Scientist: What is the target?

Colleague: It is a DUF4440 domain-containing protein from the hookworm Necator americanus, possibly just one domain of it. The site is mostly helical, with a neighboring loop and strand.

Scientist: The binder is a nanobody, and each chain is numbered sequentially.

Target: MGSSPEAKSILAPLILEMKESLEEGNIDKIAAFYDPDAVFIEIGKSGVWGKEIKPKLMEWDQRLGKTTYKPTEEKYEMAGDYIIITMNVDVKSEKMGDIKMKITQIWRKSNNTYLIMHDEFAVL

Starting nanobody: EVQLVESGGGLVQAGGSLRLSCAASGSTFNILVMGWYRQAPGKQRVVVASILLDGETDYSNSVKGRFTISRDNAKNTVYLQMNSLKPEDTAVYYCWLYRRRAGYYWGQGTQVTVSS

Here is the predicted structure of the unmutated complex.
């Protein structure tokens, strides 16, 4: 059940491309969605920012192996140049089996696209 | 750089049909999604429909069953077949697309006016 159709329309292609990049395991493509000053937080466990995000993505890629991602229950809010998405994601991981995550991301408009400024998640 | 050119807008009576087209030119590599927004006078832009490279479609509830989006990937063109038109469909219709790793592009819009 979406809360902002405009925000959903804008962000859905980016979410799809990020899903494709995650499933491909292409760390450079995944990292390119993050603003240079972004933060990446596993709630209650870790937080990194900026240049430290790419190593953290590599760590997760190694832990999970081949994956598929299915976002559900997406909710979108738009505030000026920012879009906030909250969602559940079902992940099927080669190495870890079925995983559920709850994710909150804040995207900021940058030129003709959006980049992630804040990415936080919890493994449920 | 991508240029989008819409066509097919116009005046039509309620219950009638129109077909919009939008052709992309320039750097048309990796077009993942094409779609349509509309904006009625004095209102915010709202989603109409989108279509992915593989043909998967999404529609707003207000147009489901009446509008059909399609794309011709060889021509980099998206279409919107609008049937059973209502006065509330009156708006400027904007074509847009998303290119992987390059971002969003929008057209200048085409007017659709549905008289009662």
């Amino acid at each position: 059940m979406g809360s902002s159709p405009e925000a959903k329309s804008i962000l859905a292609p980016l979410i799809l491309e990020m899903k494709e990049s995650l499933e491909e395991g292409n760390i450079d493509k995944i990292a390119a969605f993050y603003d240079p000053d972004a933060v990446f937080i596993e709630i209650g466990k870790s937080g990194v920012w900026g240049k430290e995000i790419k190593p953290k993505l590599m760590e997760w890629d190694q832990r999970l192996g081949k994956t598929t991602y299915k976002p559900t229950e997406e909710k979108y809010e738009m505030a000026g140049d920012y879009i906030i998405i909250t969602m559940n994601v079902d992940v099927k991981s080669e190495k870890m089996g079925d995983i559920k995550m709850k994710i909150t991301q804040i995207w900021r408009k940058s030129n003709n696209t959006y980049l992630i400024m804040h990415d936080e998640f919890a493994v449920l | 750089e991508v240029q989008l050119v819409e066509s097919g807008g116009g005046l039509v009576q309620a219950g009638g049909s129109l077909r919009l087209s939008c052709a992309a030119s320039g750097s048309t590599f990796n077009i993942l999604v094409m779609g349509w927004y509309r904006q009625a006078p004095g209102k915010q832009r709202v989603v109409v429909a989108s279509i992915l490279l593989d043909g998967e479609t999404d529609y707003s509830n207000s147009v489901k069953g009446r509008f059909t989006i399609s794309r011709d990937n060889a021509k980099n063109t998206v279409y919107l077949q609008m049937n059973s038109l209502k006065p509330e469909d009156t708006a400027v219709y904007y074509c847009w697309l998303y290119r992987r790793r390059a971002g969003y592009y929008w057209g200048q819009g085409t007017q659709v006016t549905v008289s009662s």

How do they meet?

Colleague: All structures and binding changes here are a model's predictions, not observations. The nanobody lies along the target's Ser9 to Glu20, with CDR3 also reaching the target's loop residue Asn112. Each mutant is compared with the parent sequence, the best design so far.

Scientist: What does p.Thr28Ile + p.Arg101Asn + p.Ala102Phe + p.Tyr104Ile do to the nanobody?

Colleague: It scores far below the parent sequence, with no reliable pose. In the parent, CDR3's Tyr104 rests against the target's Ile10, Pro13 and Leu14, while the backbones of Arg101 and Ala102 hydrogen-bond to target Glu17 and Asn112. Thr28, in CDR1, has no lasting contact. The CDR3 swaps are likelier causes, but none is isolated.

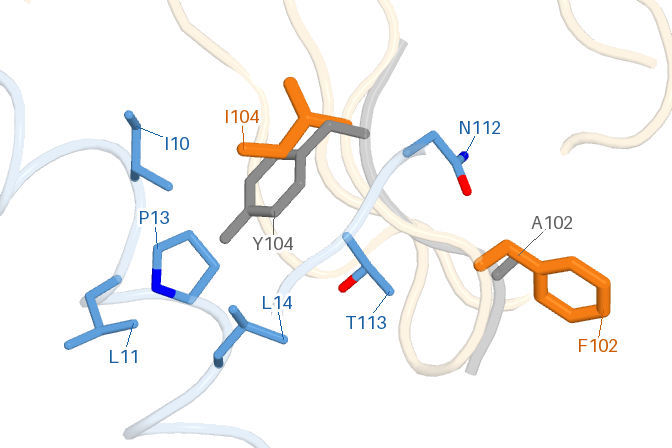
p.Tyr104Ile and p.Ala102Phe are overlaid on the parent's pose near target Ile10, Pro13, Leu14 and Asn112, with old side chains gray, new ones orange and target residues blue. Throughout, dashed lines are the polar contacts of just the one model drawn; some don't hold up in repeat predictions, and the text doesn't count them.

Scientist: And p.Leu52Val + p.Gly55Lys + p.Tyr104Ile?

Colleague: That is computed to be strongly unfavorable, again without a trustworthy pose. In CDR2, Leu52 only grazes the target's Leu16 and Gly55 makes no stable contact. Suspicion falls on the shared swap at 104, which removes a well-packed ring.

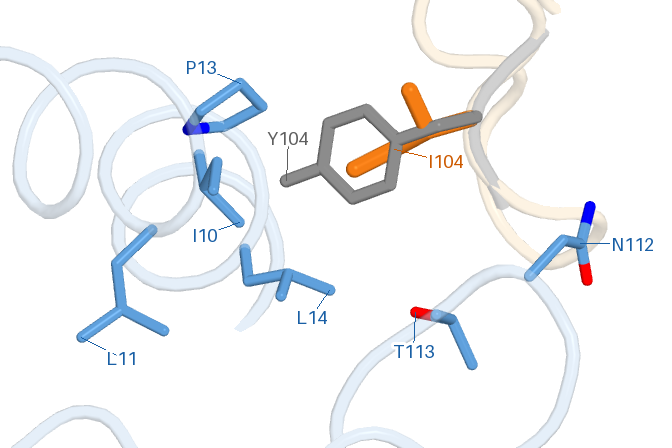
p.Tyr104Ile is overlaid on the parent's pose beside target Ile10, Pro13 and Leu14.

Scientist: How about p.Tyr98Glu + p.Arg101Val + p.Tyr104Glu?

Colleague: It is predicted to be highly deleterious, and its placement is uncertain. CDR3's Tyr98 normally lies against the target's Pro13 and Leu14 and hydrogen-bonds to Glu17. Replacing both tyrosines with glutamate would put negative charges against a hydrophobic patch and near an acid, probably a poor match.

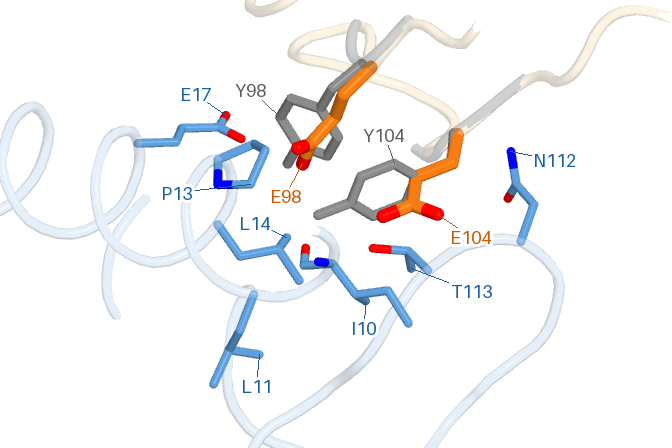
p.Tyr104Glu and p.Tyr98Glu are overlaid on the parent's pose near target Pro13, Leu14 and Glu17.

Scientist: What about p.Tyr104Phe alone?

Colleague: It scores above the parent sequence and replaces it. The hydrogen bond to the backbone of target Ile10 goes with the hydroxyl, but the ring still covers Ile10, Pro13 and Leu14, and the backbone bonds to Asn112 remain. Perhaps that hydroxyl's bond does not repay the cost of shedding water.

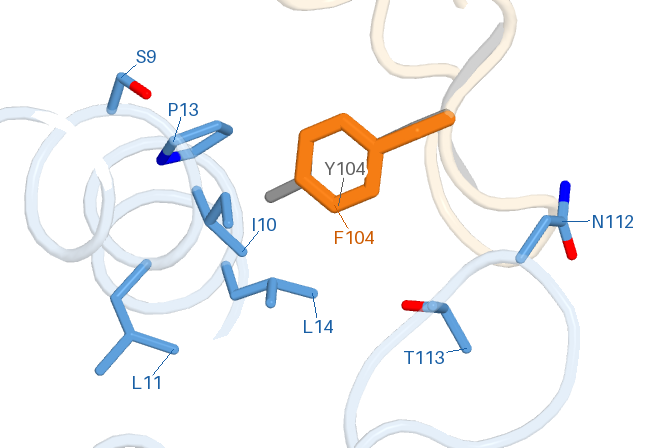
p.Tyr104Phe is shown with target Ile10, Pro13, Leu14 and Asn112.

Scientist: What happens with p.Val33Ala?

Colleague: It is predicted to be neutral, so the parent stays. Either side chain at this CDR1 position touches the target's Pro13, and the nanobody's Leu32 gains contact with Glu17. A methyl group seems sufficient.

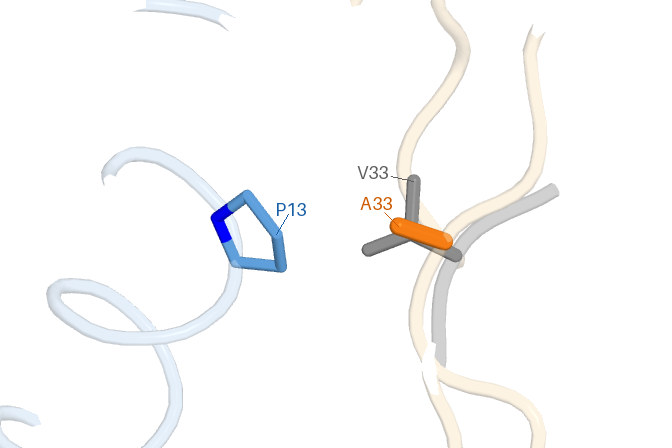
p.Val33Ala is shown beside target Pro13.

Scientist: And p.Phe104Ile?

Colleague: This mutant scores far below the parent sequence and has no dependable pose. Isoleucine is hydrophobic too, so that property alone is insufficient. A broad, flat ring probably spans the target's Ile10, Pro13 and Leu14 as a shorter, branched chain cannot.

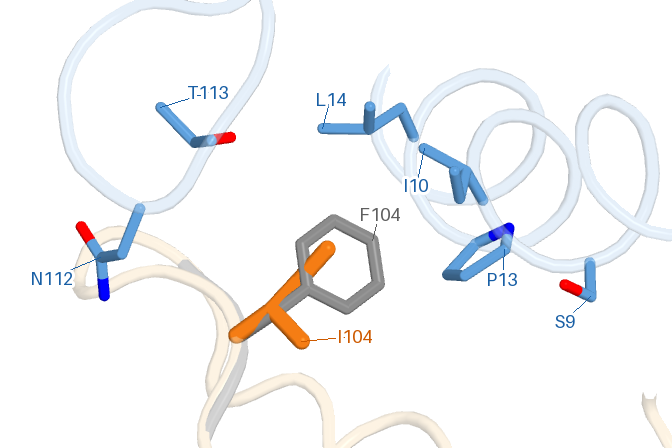
p.Phe104Ile is overlaid on the parent's pose near target Ile10, Pro13 and Leu14.

Scientist: How does p.Val33Ala + p.Asp58Asn + p.Tyr105Phe fare?

Colleague: It is computed to be favorable and becomes the parent. In CDR2, Asp58's salt bridge with target Lys8 gives way to Asn58 packing against Lys8 and hydrogen-bonding to Ser9 and the Pro5 backbone. The nanobody's Ser50 also bonds to Ser9, and Leu52 shifts from target Leu16 to Ala12. Ala33 was neutral alone and either ring at 105 just brushes Asn112, so the new amide is a plausible but unproven cause.

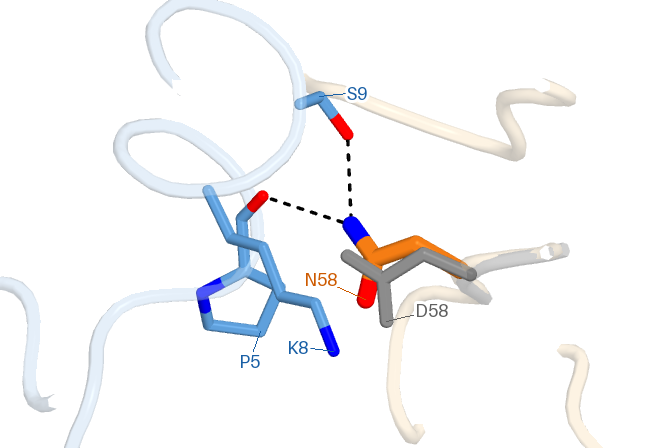
p.Asp58Asn is shown with target Pro5, Lys8 and Ser9, the old binder overlaid on the new pose.

Scientist: What of p.Leu32Gly + p.Arg100Tyr + p.Phe104Tyr?

Colleague: The combination is predicted to be strongly deleterious. Glycine gives up Leu32's packing against the target's Pro13, Leu16 and Glu17. Tyr100 still reaches target Glu20, but a hydrogen bond replaces the salt bridge. Tyr104 regains its bond to Ile10 while leaving Pro13, and the nanobody's Ser50 and Asn58 lose their bonds to Ser9. Several losses may add up.

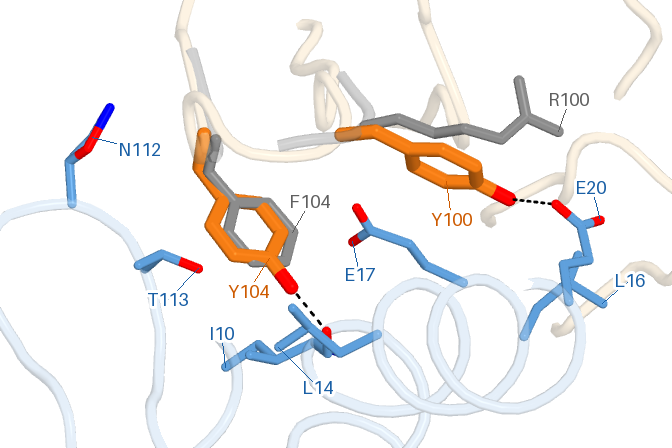
p.Phe104Tyr and p.Arg100Tyr are shown with target Ile10, Glu17, Glu20 and Asn112.

Scientist: And p.Leu53Ile?

Colleague: It scores above the parent sequence and is carried forward. This CDR2 residue goes from no persistent contact to lightly touching the target's Leu16, too little to explain the gain.

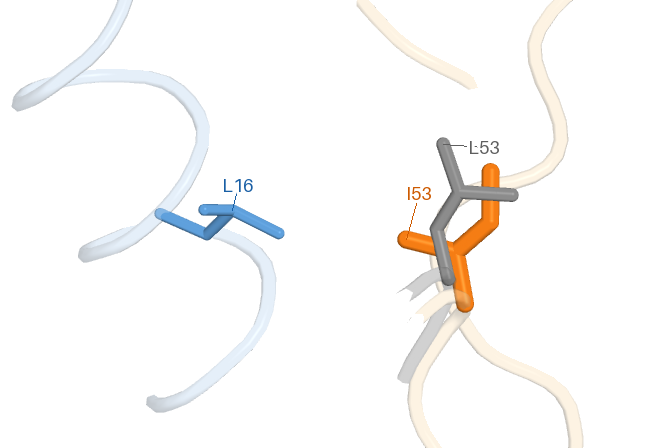
p.Leu53Ile is shown near target Leu16.

Scientist: What does p.Phe29Ser + p.Asn30Gly + p.Ser50Tyr + p.Ala102Lys do?

Colleague: It is predicted to be beneficial, and all four swaps are kept. Tyr50 trades serine's hydrogen bond to target Ser9 for packing across Ser9 and Ala12, small residues that leave room for a ring. The framework engages too: Tyr37 bonds to Ser9, while Val46 and the Val47 backbone meet target Glu6. Some CDR2 contacts go, including Glu56's salt bridge to target Lys8. Positions 29 and 30 remain off the interface, and Lys102 keeps the backbone bond to Asn112. Tyr50 may drive the gain, but is not isolated here.

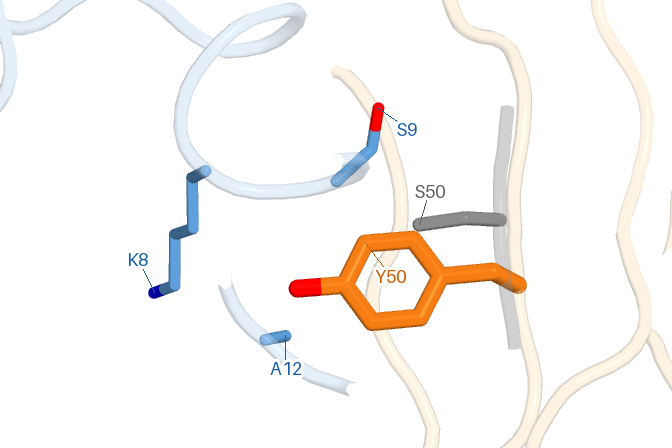
p.Ser50Tyr is shown with target Lys8, Ser9 and Ala12.

Scientist: How about p.Tyr98Glu + p.Arg101Tyr + p.Lys102His + p.Phe105Asn?

Colleague: That mutant scores well below the parent sequence, a large drop. Glu98 keeps the target's Pro13 but loses Leu14 and Glu17, possibly through repulsion between the acids. The backbone bonds from 101 and 102 vanish, as does Arg100's salt bridge to target Glu20, and Asn105 has no stable contact. Much of CDR3's modelled grip is gone.

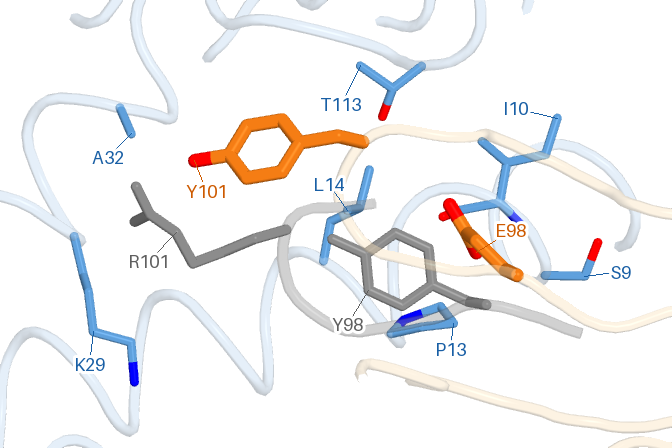
p.Tyr98Glu and p.Arg101Tyr are shown with target Pro13, Leu14, Lys29 and Ala32.

Scientist: And p.Phe104Ser?

Colleague: It is computed to be very unfavorable. Serine keeps neither the ring's packing nor the backbone bonds to target Asn112, and neighboring Lys102 loses its bond there too. The ring apparently helps hold this backbone in place.

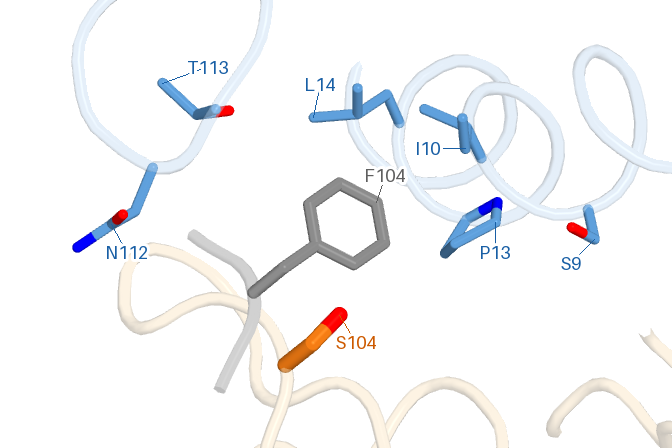
p.Phe104Ser is shown with target Ile10, Pro13, Leu14 and Asn112.

Scientist: What comes of p.Ala33Trp + p.Tyr50Arg + p.Lys102Ser?

Colleague: A large deleterious effect is predicted, with no convincing pose. Tryptophan may crowd the target's Pro13, where alanine and valine both fit, and arginine would bring positive charge near target Lys8 in place of Tyr50's packing. Both explanations are tentative.

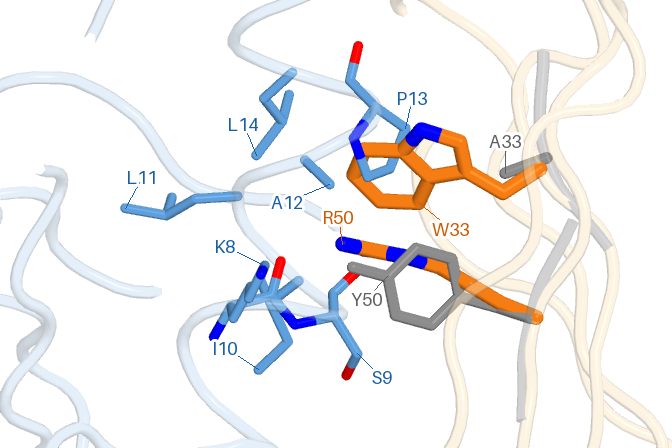
p.Tyr50Arg and p.Ala33Trp are overlaid on the parent's pose near target Lys8, Ser9, Ala12 and Pro13.

Scientist: And p.Tyr98Leu + p.Arg100Asn + p.Lys102Leu?

Colleague: It scores far below the parent sequence and cannot be placed with confidence. Leucine cannot supply Tyr98's hydrogen bond to target Glu17, nor asparagine Arg100's salt bridge to Glu20. Losing both partners for these acids may be the cause, though the swaps cannot be separated.

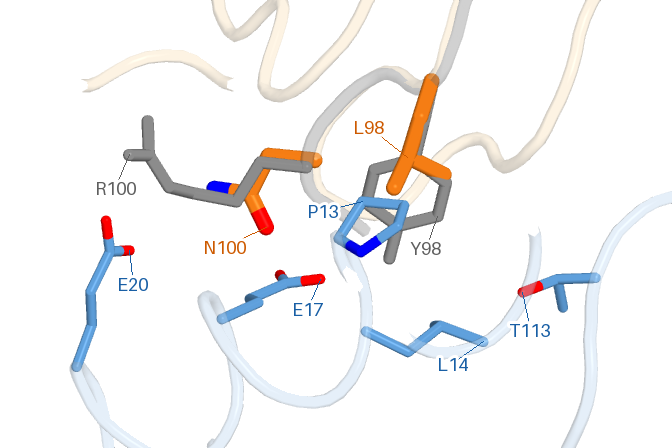
p.Tyr98Leu and p.Arg100Asn are overlaid on the parent's pose near target Pro13, Leu14, Glu17 and Glu20.

Scientist: What about p.Arg101Phe?

Colleague: It scores about level with the parent sequence, which is retained. The backbone bond to target Glu17 survives, and the ring adds packing against the target's Glu17, Lys29, Ala32 and Phe33. Those extra contacts bring no predicted gain, suggesting the backbone matters more here.

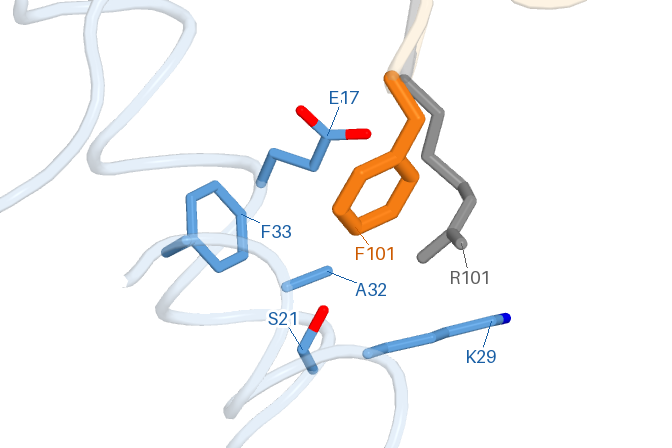
p.Arg101Phe is shown with target Glu17, Lys29, Ala32 and Phe33.

Scientist: And p.Tyr50Thr?

Colleague: It is computed to be unfavorable. Threonine hydrogen-bonds to target Ser9, as serine did, and the earlier CDR2 contacts return. However, the ring's packing is lost, along with the framework bonds from Tyr37 to Ser9 and Val47 to Glu6. Tyrosine thus appears to support a better seating of the framework.

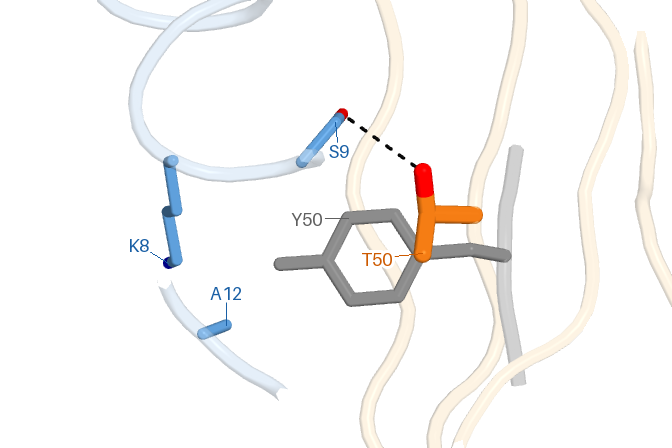
p.Tyr50Thr is shown with target Lys8, Ser9 and Ala12.

Scientist: Which design is best overall?

Colleague: The one carrying p.Phe29Ser + p.Asn30Gly + p.Val33Ala + p.Ser50Tyr + p.Leu53Ile + p.Asp58Asn + p.Ala102Lys + p.Tyr104Phe + p.Tyr105Phe. It scores far above the starting nanobody, and its predicted interface is confident.

Final nanobody: EVQLVESGGGLVQAGGSLRLSCAASGSTSGILAMGWYRQAPGKQRVVVAYILIDGETNYSNSVKGRFTISRDNAKNTVYLQMNSLKPEDTAVYYCWLYRRRKGFFWGQGTQVTVSS

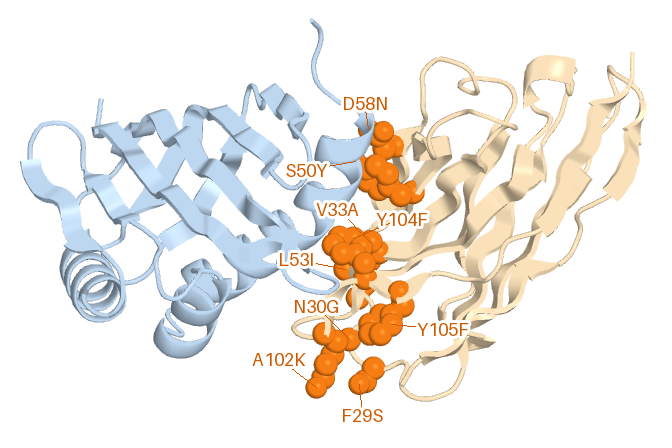
The whole final complex shows the target in pale blue, the binder in pale orange and the changed side chains as orange spheres.

Scientist: So what does this target want from a binder?

Colleague: The predictions most clearly favor an aromatic ring at nanobody position 104, preferably phenylalanine, over the target's Ile10, Pro13 and Leu14. They also favor tyrosine at 50 across Ser9 and Ala12, with framework Tyr37, Val46 and Val47 against the target helix around Glu6. Keeping Leu32 and Tyr98 against Glu17, and positive Arg100 opposite Glu20, looks prudent, though these change only in combinations. Position 33 accepts a small side chain, while 101 and 102 tolerate some variety, seemingly provided their backbone bonds survive. The predictions argue against isoleucine or serine at 104 and threonine at 50, and less certainly against acids at 98 or 104, bulk at 33 and positive charge at 50.